The target is the pre-crRNA processing endonuclease from Planktothrix.

Target sequence: MRLKVWGDLALFTRPETKAEPYSYPILTPSAAEGILKAIFWKPEITYSIEAITVLNPIRYQSLFRNMGQKKIVVSTVKTWATQNPSERYLINEDRCQRNHVVLKNVAYIIDFSLHLTTKATEPIDKYHAICAKRIERGQCFKQPCLGMREFTANFSFPDGDEQIHPELLGTFNFGQILKKMHFIQDPKGNVEWKDHESQKLVKGRVLPEFFEAIMRDGVVRC

Starting minibinder sequence: EEYEFFIFLFGGRPFSGKVTLEEKIEFFEEVFKEHGVPEDKFDEFVEEYKKLDKNAKSYEEKNDVFEKMLSKLDDYLFPDDLDLFKRR

This is the structural model for those sequences.
Amino acid sequence: MRLKVWGDLALFTRPETKAEPYSYPILTPSAAEGILKAIFWKPEITYSIEAITVLNPIRYQSLFRNMGQKKIVVSTVKTWATQNPSERYLINEDRCQRNHVVLKNVAYIIDFSLHLTTKATEPIDKYHAICAKRIERGQCFKQPCLGMREFTANFSFPDGDEQIHPELLGTFNFGQILKKMHFIQDPKGNVEWKDHESQKLVKGRVLPEFFEAIMRDGVVRC
Amino acid sequence: EEYEFFIFLFGGRPFSGKVTLEEKIEFFEEVFKEHGVPEDKFDEFVEEYKKLDKNAKSYEEKNDVFEKMLSKLDDYLFPDDLDLFKRR
């Protein structure tokens, strides 16, 4: 299945830049999965991200944002996108200011597949039909976002006439992009974290999964 | 920064003890309001959630209850999905 997503701003934060977030140059597989789950989520299905097509030129923008202890409201993001001086008042009420290097004017096509889990009692065609209907109608149980809750993701089916921007033609190697973090409990592990559900310290390993992100004529296979 | 929200909603099993039952109910309330679902339907939904959560003994069981309720949202938000497949 294919999904077109776009928005004014995006932040696909590199894990090493949490203090001053710096975006990956493209939509990550993890962020793509998050968008799909905001549209349609069931315990009976999982998503596999097959490819990401980049439609717009990669442009960075610096954004000073107060990082409060509370979630930022979606209406504030509309204000930041206009860059109105009066909107600086809302930003300045946060106690922590951080520089964010974000993507501007992004658009992608996500090629994905659905898979049944062990909890499924119905055929995959049921879930394909519901997912397709939601995309067709622009339906989602929660508005998807582009790496940050404040960065609204619009979505539809591709029109079928999307062309690769000339700047994206050829081959680009973006290097290693974080695909997924695996938290594995292991009594012999050298990493400890508090399991918030049990309130107990558990030992384990953090296993990052990376992939080499090579874009060929705007297409990144995952 | 924002990935906890996505893990909570769409990832694997939630592992943040900071997300309380009340916060999960608040999330459902926001969703119901956002979609214009009547308050009596929301009250019905929350009553079922609280009942199931009270009977869940482990944190794993409580997470399974949350996932069950999250799955049931579609019945309230998109009732015509049910007509496609459950009445064949």

All structures and binding effects described here are computed predictions, not measurements.

Problem: Binder Asp53, in helix 3, has no lasting contact with the target. What does Asp53Tyr do?

Solution: Predicted affinity increases, and this design becomes the template for further mutations. Tyr53 rests against target Glu197 and the binder shifts, with its Glu34 gaining a hydrogen bond to the backbone of target Gln143. The larger side chain probably reaches surface that aspartate cannot.

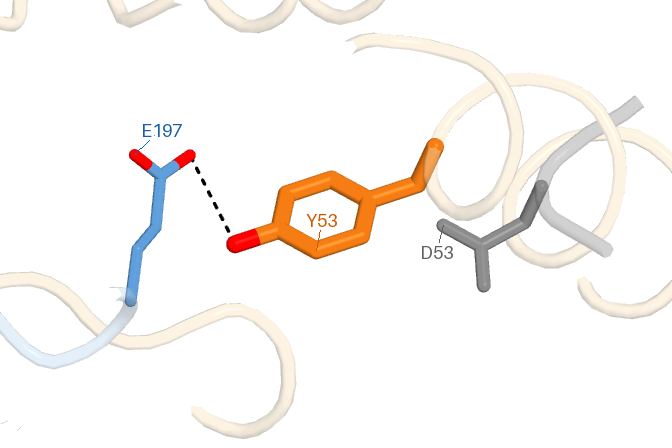
Asp53Tyr beside target Glu197, with the old side chain gray, the new one orange and the target blue. These views use one predicted model apiece and draw its polar contacts as dashes; the description keeps to bonds found in a majority of the models.

Problem: Binder Glu67, in helix 4, lies against target Trp41 and forms a salt bridge with Lys119. How does Glu67Met fare?

Solution: Computed binding stays about level, so the template is unchanged. Methionine retains the Trp41 contact without the salt bridge, suggesting that this charge pair is dispensable.

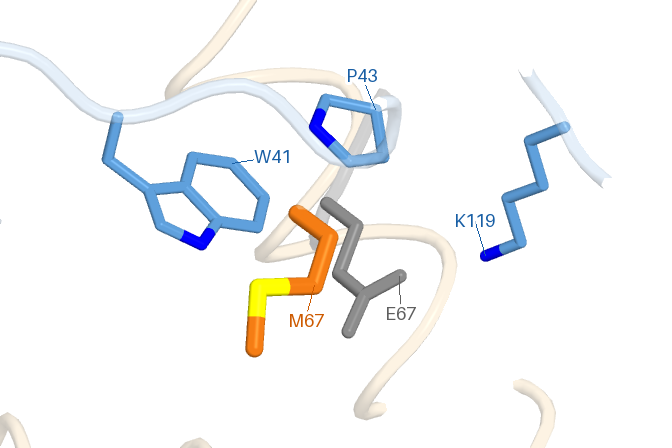
Glu67Met with target Trp41, Pro43 and Lys119.

Problem: Binder Glu1 is free of the target, Glu67 meets target Trp41 and Lys119, and binder Phe85 in helix 5 touches target Lys126. What follows from Glu1Gly, Glu67Ala and Phe85Leu?

Solution: The combination is predicted to be advantageous, and all three enter the template. Ala67 still touches Trp41. Leu85 nestles against target Tyr127 and Ile130 and, like binder Arg87, makes a backbone hydrogen bond to Lys126. Leucine may fit this patch better, though the step isolates no single mutation.

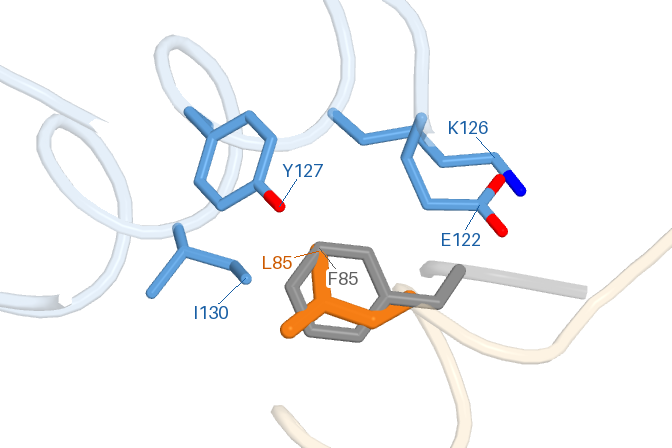
Phe85Leu with target Glu122, Lys126, Tyr127 and Ile130.

Problem: Phe15 sits in a binder loop without a stable target partner. Does Phe15Ala matter?

Solution: Predicted affinity hardly moves, and the template stands. Alanine also finds no partner, so the ring seems unnecessary, although the binder shifts and its Lys18 pairs with target Asp195.

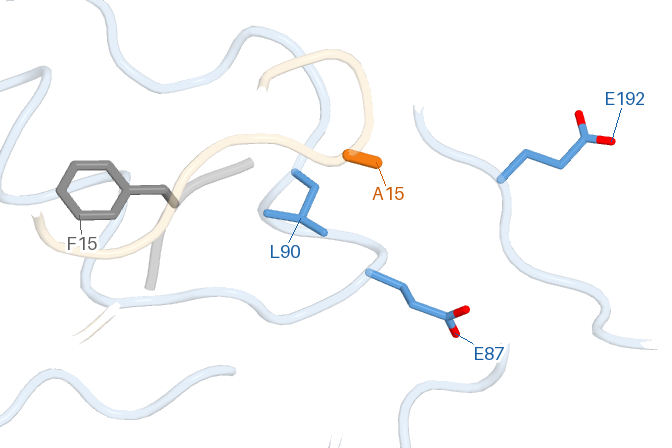
Phe15Ala near target Glu87, Leu90 and Glu192, with the old binder overlaid on the new pose.

Problem: Binder Phe10 in helix 1 leans on target Arg149, while binder loop residue Ser16 is unengaged. Binder Glu34 in helix 2 bonds to target Lys142 and the Gln143 backbone. What about Phe10Ser, Ser16Gln and Glu34Gln?

Solution: Computed binding goes down sharply, and none is kept. Ser10 only grazes Arg149, and Gln34 only grazes target Phe141 and Lys142. Losing an aromatic face against arginine is one plausible cause.

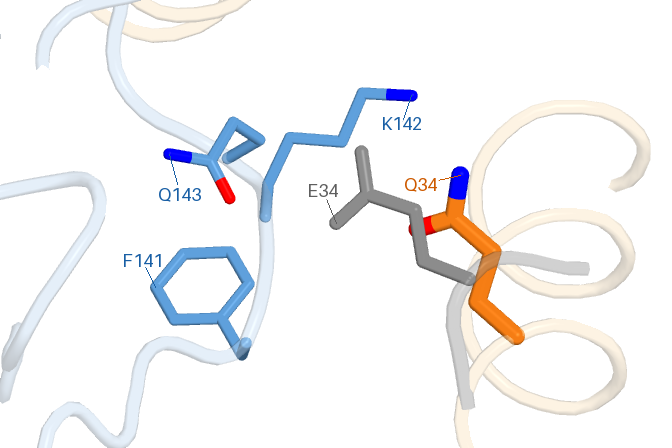
Glu34Gln with target Phe141, Lys142 and Gln143.

Problem: The template's Phe15 and Lys18 lack steady partners, while its Glu34 holds target Lys142 and Gln143. How do Phe15Ala, Lys18Leu and Glu34Gln combine?

Solution: They are predicted to be tolerated, leaving the template as it is. Leu18 reaches target Trp193 without evident net benefit. Gln34 loses the salt bridge but keeps the packing and backbone hydrogen bond, which may suffice.

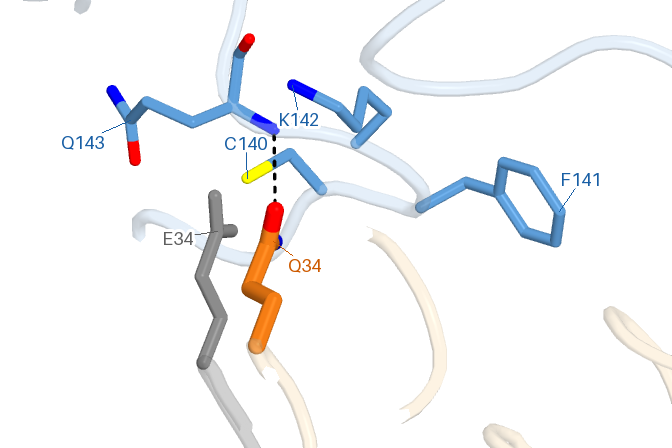
Glu34Gln with target Cys140, Phe141, Lys142 and Gln143.

Problem: Binder Phe78, in the loop after helix 4, sits among target Arg134, Gln139, Cys140 and Phe141. What does Phe78Val do?

Solution: It is predicted to be severely damaging and is discarded. The binder can no longer be placed reliably. A short, branched valine probably cannot fill the space the ring occupies.

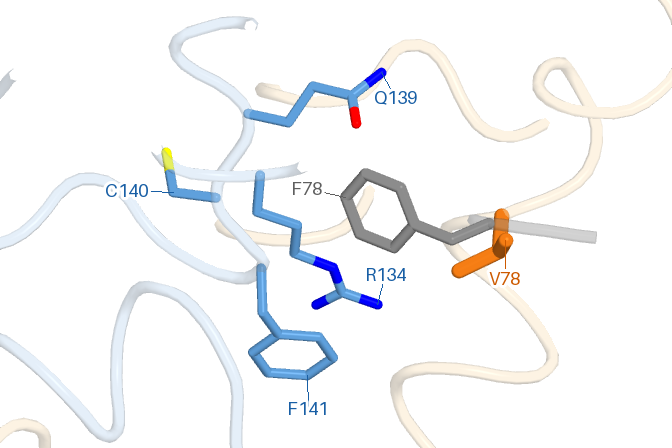
Phe78Val overlaid on the earlier pose, with target Arg134, Gln139, Cys140 and Phe141.

Problem: Binder Glu34 forms a salt bridge with target Lys142 and a hydrogen bond with the Gln143 backbone. What does Glu34Gln do alone?

Solution: Computed binding is essentially unchanged, and the template keeps glutamate. The amide lies against both residues and preserves the hydrogen bond, so the charge appears optional.

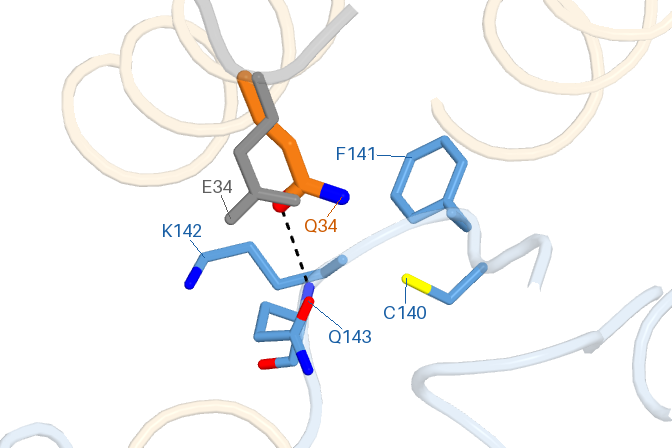
Glu34Gln beside target Cys140 through Gln143.

Problem: Binder Phe6 and Ser16 have no stable contacts, and Asp80 in helix 5 just brushes target Lys133. What comes of Phe6Ile, Ser16Gln and Asp80Glu?

Solution: Predicted affinity holds steady, as does the template. Glu80 forms a salt bridge with Lys133, and Gln16 skims target Val191. The bridge may barely repay the cost of ordering flexible, hydrated side chains.

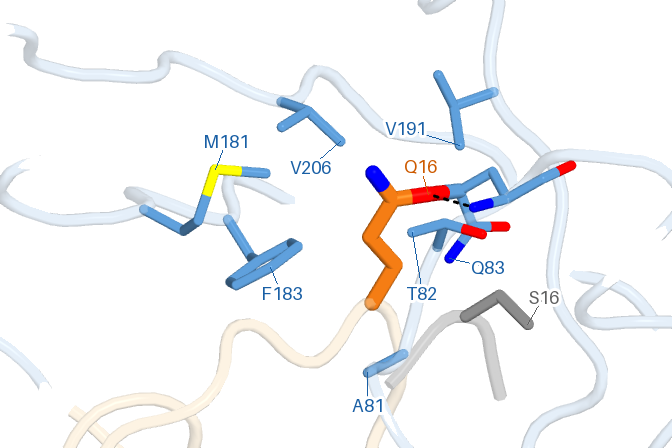
Ser16Gln with nearby target residues including Met181, Phe183 and Val191.

Problem: Binder Asp74, in helix 4, pairs with target Lys42 and Arg134 and touches Phe141. How does Asp74Ala fare?

Solution: Predicted affinity decreases, so aspartate stays. Alanine still touches Phe141, but the salt bridges vanish, along with hydrogen bonding from binder Ser71 to Lys42. The carboxylate likely organizes this polar network.

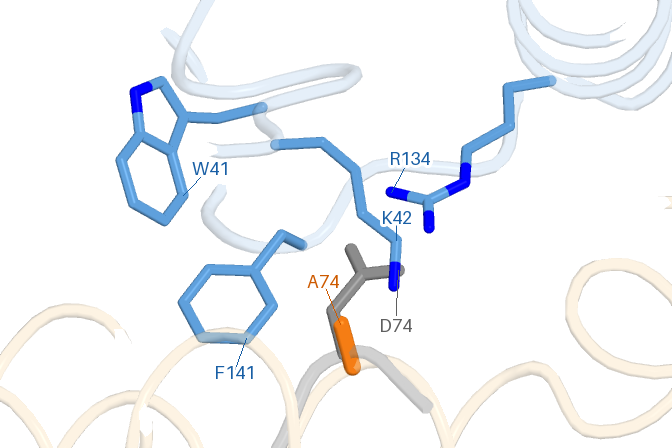
Asp74Ala with target Trp41, Lys42, Arg134 and Phe141.

Problem: Binder Glu2 and Ser16 are unengaged, while Glu34 meets target Lys142 and Gln143. What about Glu2Ser, Ser16Gln and Glu34Gln?

Solution: The set is predicted to be tolerated but does not replace the template. Gln34 hydrogen-bonds to the backbones of target Cys140 and Gln143. Because Ser16Gln and Glu34Gln also accompany Phe10Ser above, suspicion for that loss falls on Phe10Ser.

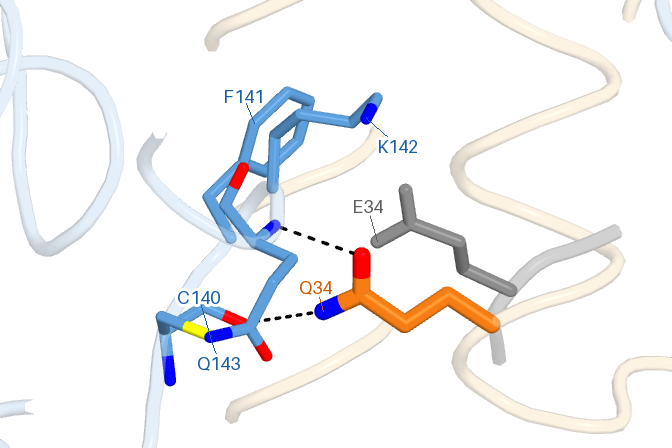
Glu34Gln among target Cys140, Phe141, Lys142 and Gln143.

Problem: Binder loop residue Ala56 has no partner, Ala67 touches target Trp41, and binder Asp74 bridges target Lys42 and Arg134. What follows from Ala56Phe, Ala67Ile and Asp74Trp?

Solution: Computed binding goes far down, and the template stands. Ile67 adds target Pro43 and Trp74 lies against target Trp41 and Phe141, but the salt bridges and binder Ser71's hydrogen bonds disappear. As with alanine, the broken network is a likely contributor, and added bulk may worsen matters.

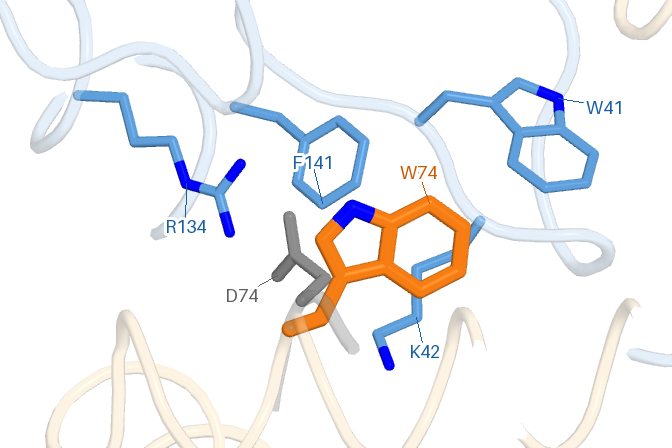
Asp74Trp with target Trp41, Lys42, Arg134 and Phe141.

Problem: Binder Leu73, in helix 4, presses against target Phe141. What is the effect of Leu73Glu?

Solution: Predicted affinity decreases steeply, so leucine remains. Glutamate scarcely reaches the ring, and binder Glu30 loses target Lys142 as the pose moves. A charge is probably costly in this hydrophobic cluster.

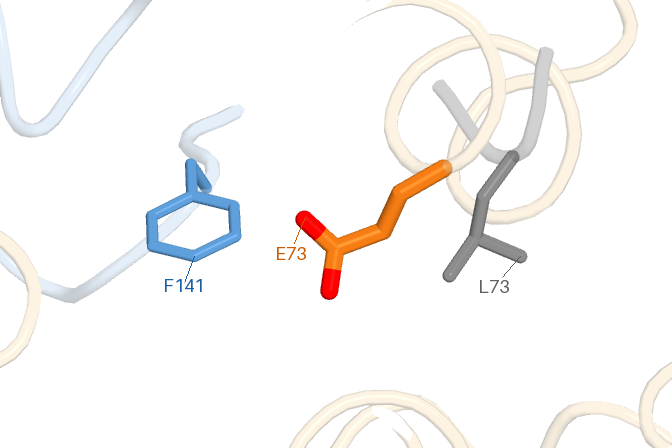
Leu73Glu beside target Phe141, with the old binder overlaid on the new pose.

Problem: Binder loop residue Lys57 is unengaged, Leu77 in helix 4 touches target Phe141, and binder Phe78 sits between that ring and target Arg134. How do Lys57Arg, Leu77Glu and Phe78Tyr fare?

Solution: Together they are predicted to be highly damaging and are dropped. No dependable pose emerges, so contacts cannot explain the loss. Burying a carboxylate or a hydroxyl near Phe141 could be responsible.

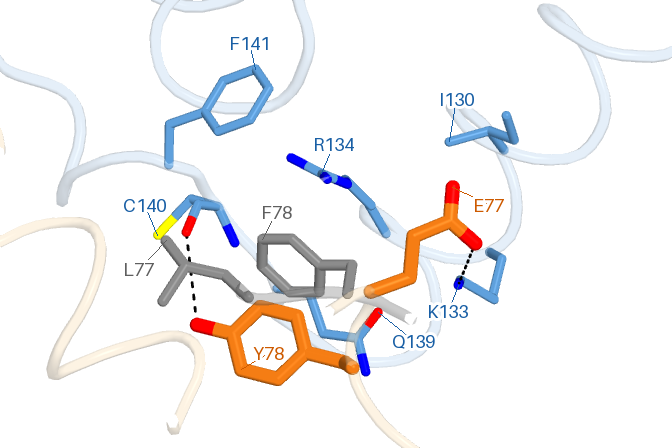
Phe78Tyr and Leu77Glu with target residues including Arg134, Gln139, Cys140 and Phe141.

Problem: Binder Lys18 and Lys57 lack lasting contacts, and Leu77 rests on target Phe141. What do Lys18Arg, Lys57Phe and Leu77Phe bring?

Solution: Computed binding goes down heavily, and none is adopted. Arg18 gains target Trp193 and Asp195, and Phe77 still meets Phe141, but binder Phe27 and Val31 lose that ring. The bulkier Phe77 may crowd the cluster, though it is not tested alone.

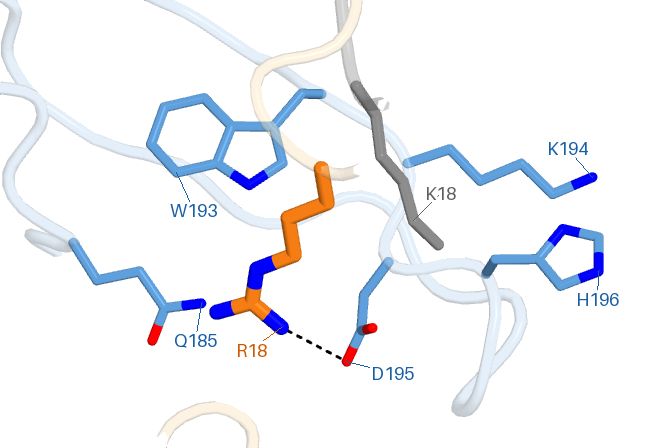
Lys18Arg with target residues including Trp193, Asp195 and His196.

Problem: In helix 2, binder Glu34 holds target Lys142 and Gln143, and binder His35 hydrogen-bonds to the backbone of target Cys140 and Phe141. Binder Ala67 touches target Trp41. What about Glu34Gly, His35Lys and Ala67Phe?

Solution: Predicted affinity decreases greatly, and the template is retained. Phe67 keeps Trp41, but Gly34 and Lys35 hold nothing. Lost backbone bonds, perhaps with glycine loosening the helix, plausibly unseat this part of the binder.

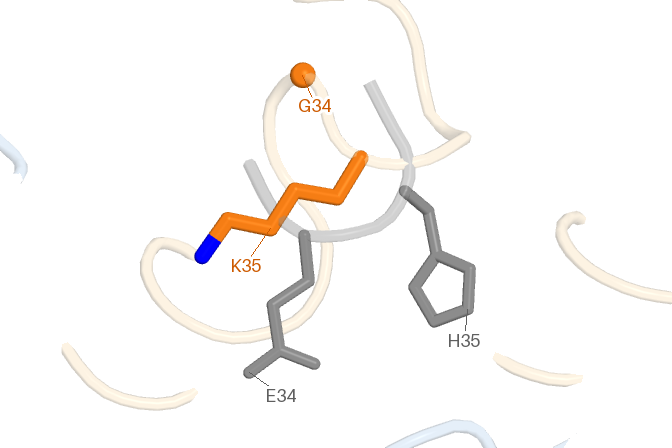
Glu34Gly and His35Lys, with the old binder overlaid on the new pose.

Problem: Binder Phe8 in helix 1 lies along target Lys37, binder Glu34 engages target Lys142 and Gln143, and binder Asp83 has no partner. What results from Phe8Tyr, Glu34Gln and Asp83Glu?

Solution: This step is predicted to be damaging and is not kept. Tyr8 moves to target Gly34 and Cys145, while binder Gln34 merely brushes Lys142. Since Glu34Gln alone is neutral and Glu83 contacts nothing, the added hydroxyl is the likeliest cause, though unproven.

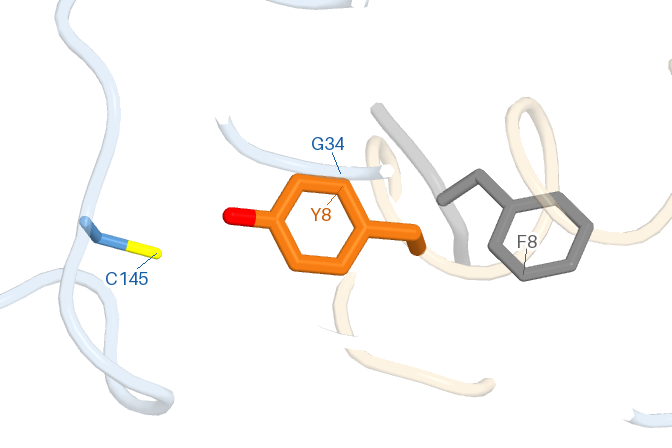
Phe8Tyr with target Gly34 and Cys145, with the old binder overlaid on the new pose.

The best design carries Glu1Gly, Asp53Tyr, Glu67Ala and Phe85Leu. Its computed binding is far better than that of the start, and its interface is modelled with confidence.

Final sequence: GEYEFFIFLFGGRPFSGKVTLEEKIEFFEEVFKEHGVPEDKFDEFVEEYKKLYKNAKSYEEKNDVFAKMLSKLDDYLFPDDLDLLKRR

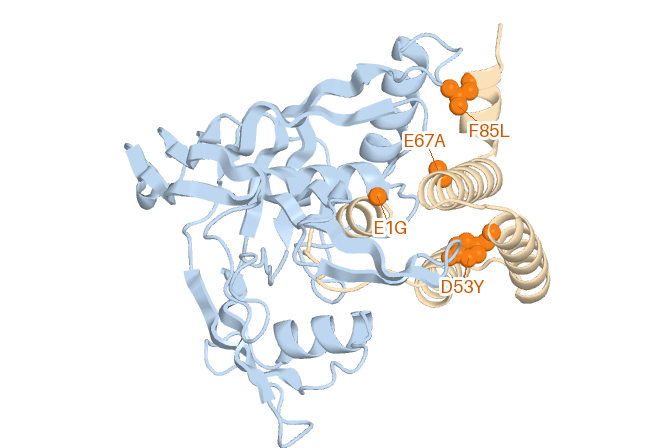
The final complex, with the target pale blue, the binder pale orange and the changed side chains as orange spheres.

What, then, does this target want? The predictions favor a close hydrophobic fit around target Phe141, supplied by binder Phe27, Val31, Leu70, Leu73, Leu77 and Phe78. Beside it, they favor binder Asp74 between target Lys42 and Arg134, and hydrogen bonds to the target backbone from binder His35 and either glutamate or glutamine at position 34. Farther out on the binder, they favor tyrosine at 53 and, on evidence from combined mutations only, leucine at 85, alanine at 67 and phenylalanine at 8 and 10.

They argue against shrinking binder Phe78, placing a negative charge at 73 or removing the one at 74, and, less directly, against charge or extra bulk at 77. New peripheral contacts bring little predicted benefit when the grip around target Phe141 is disturbed.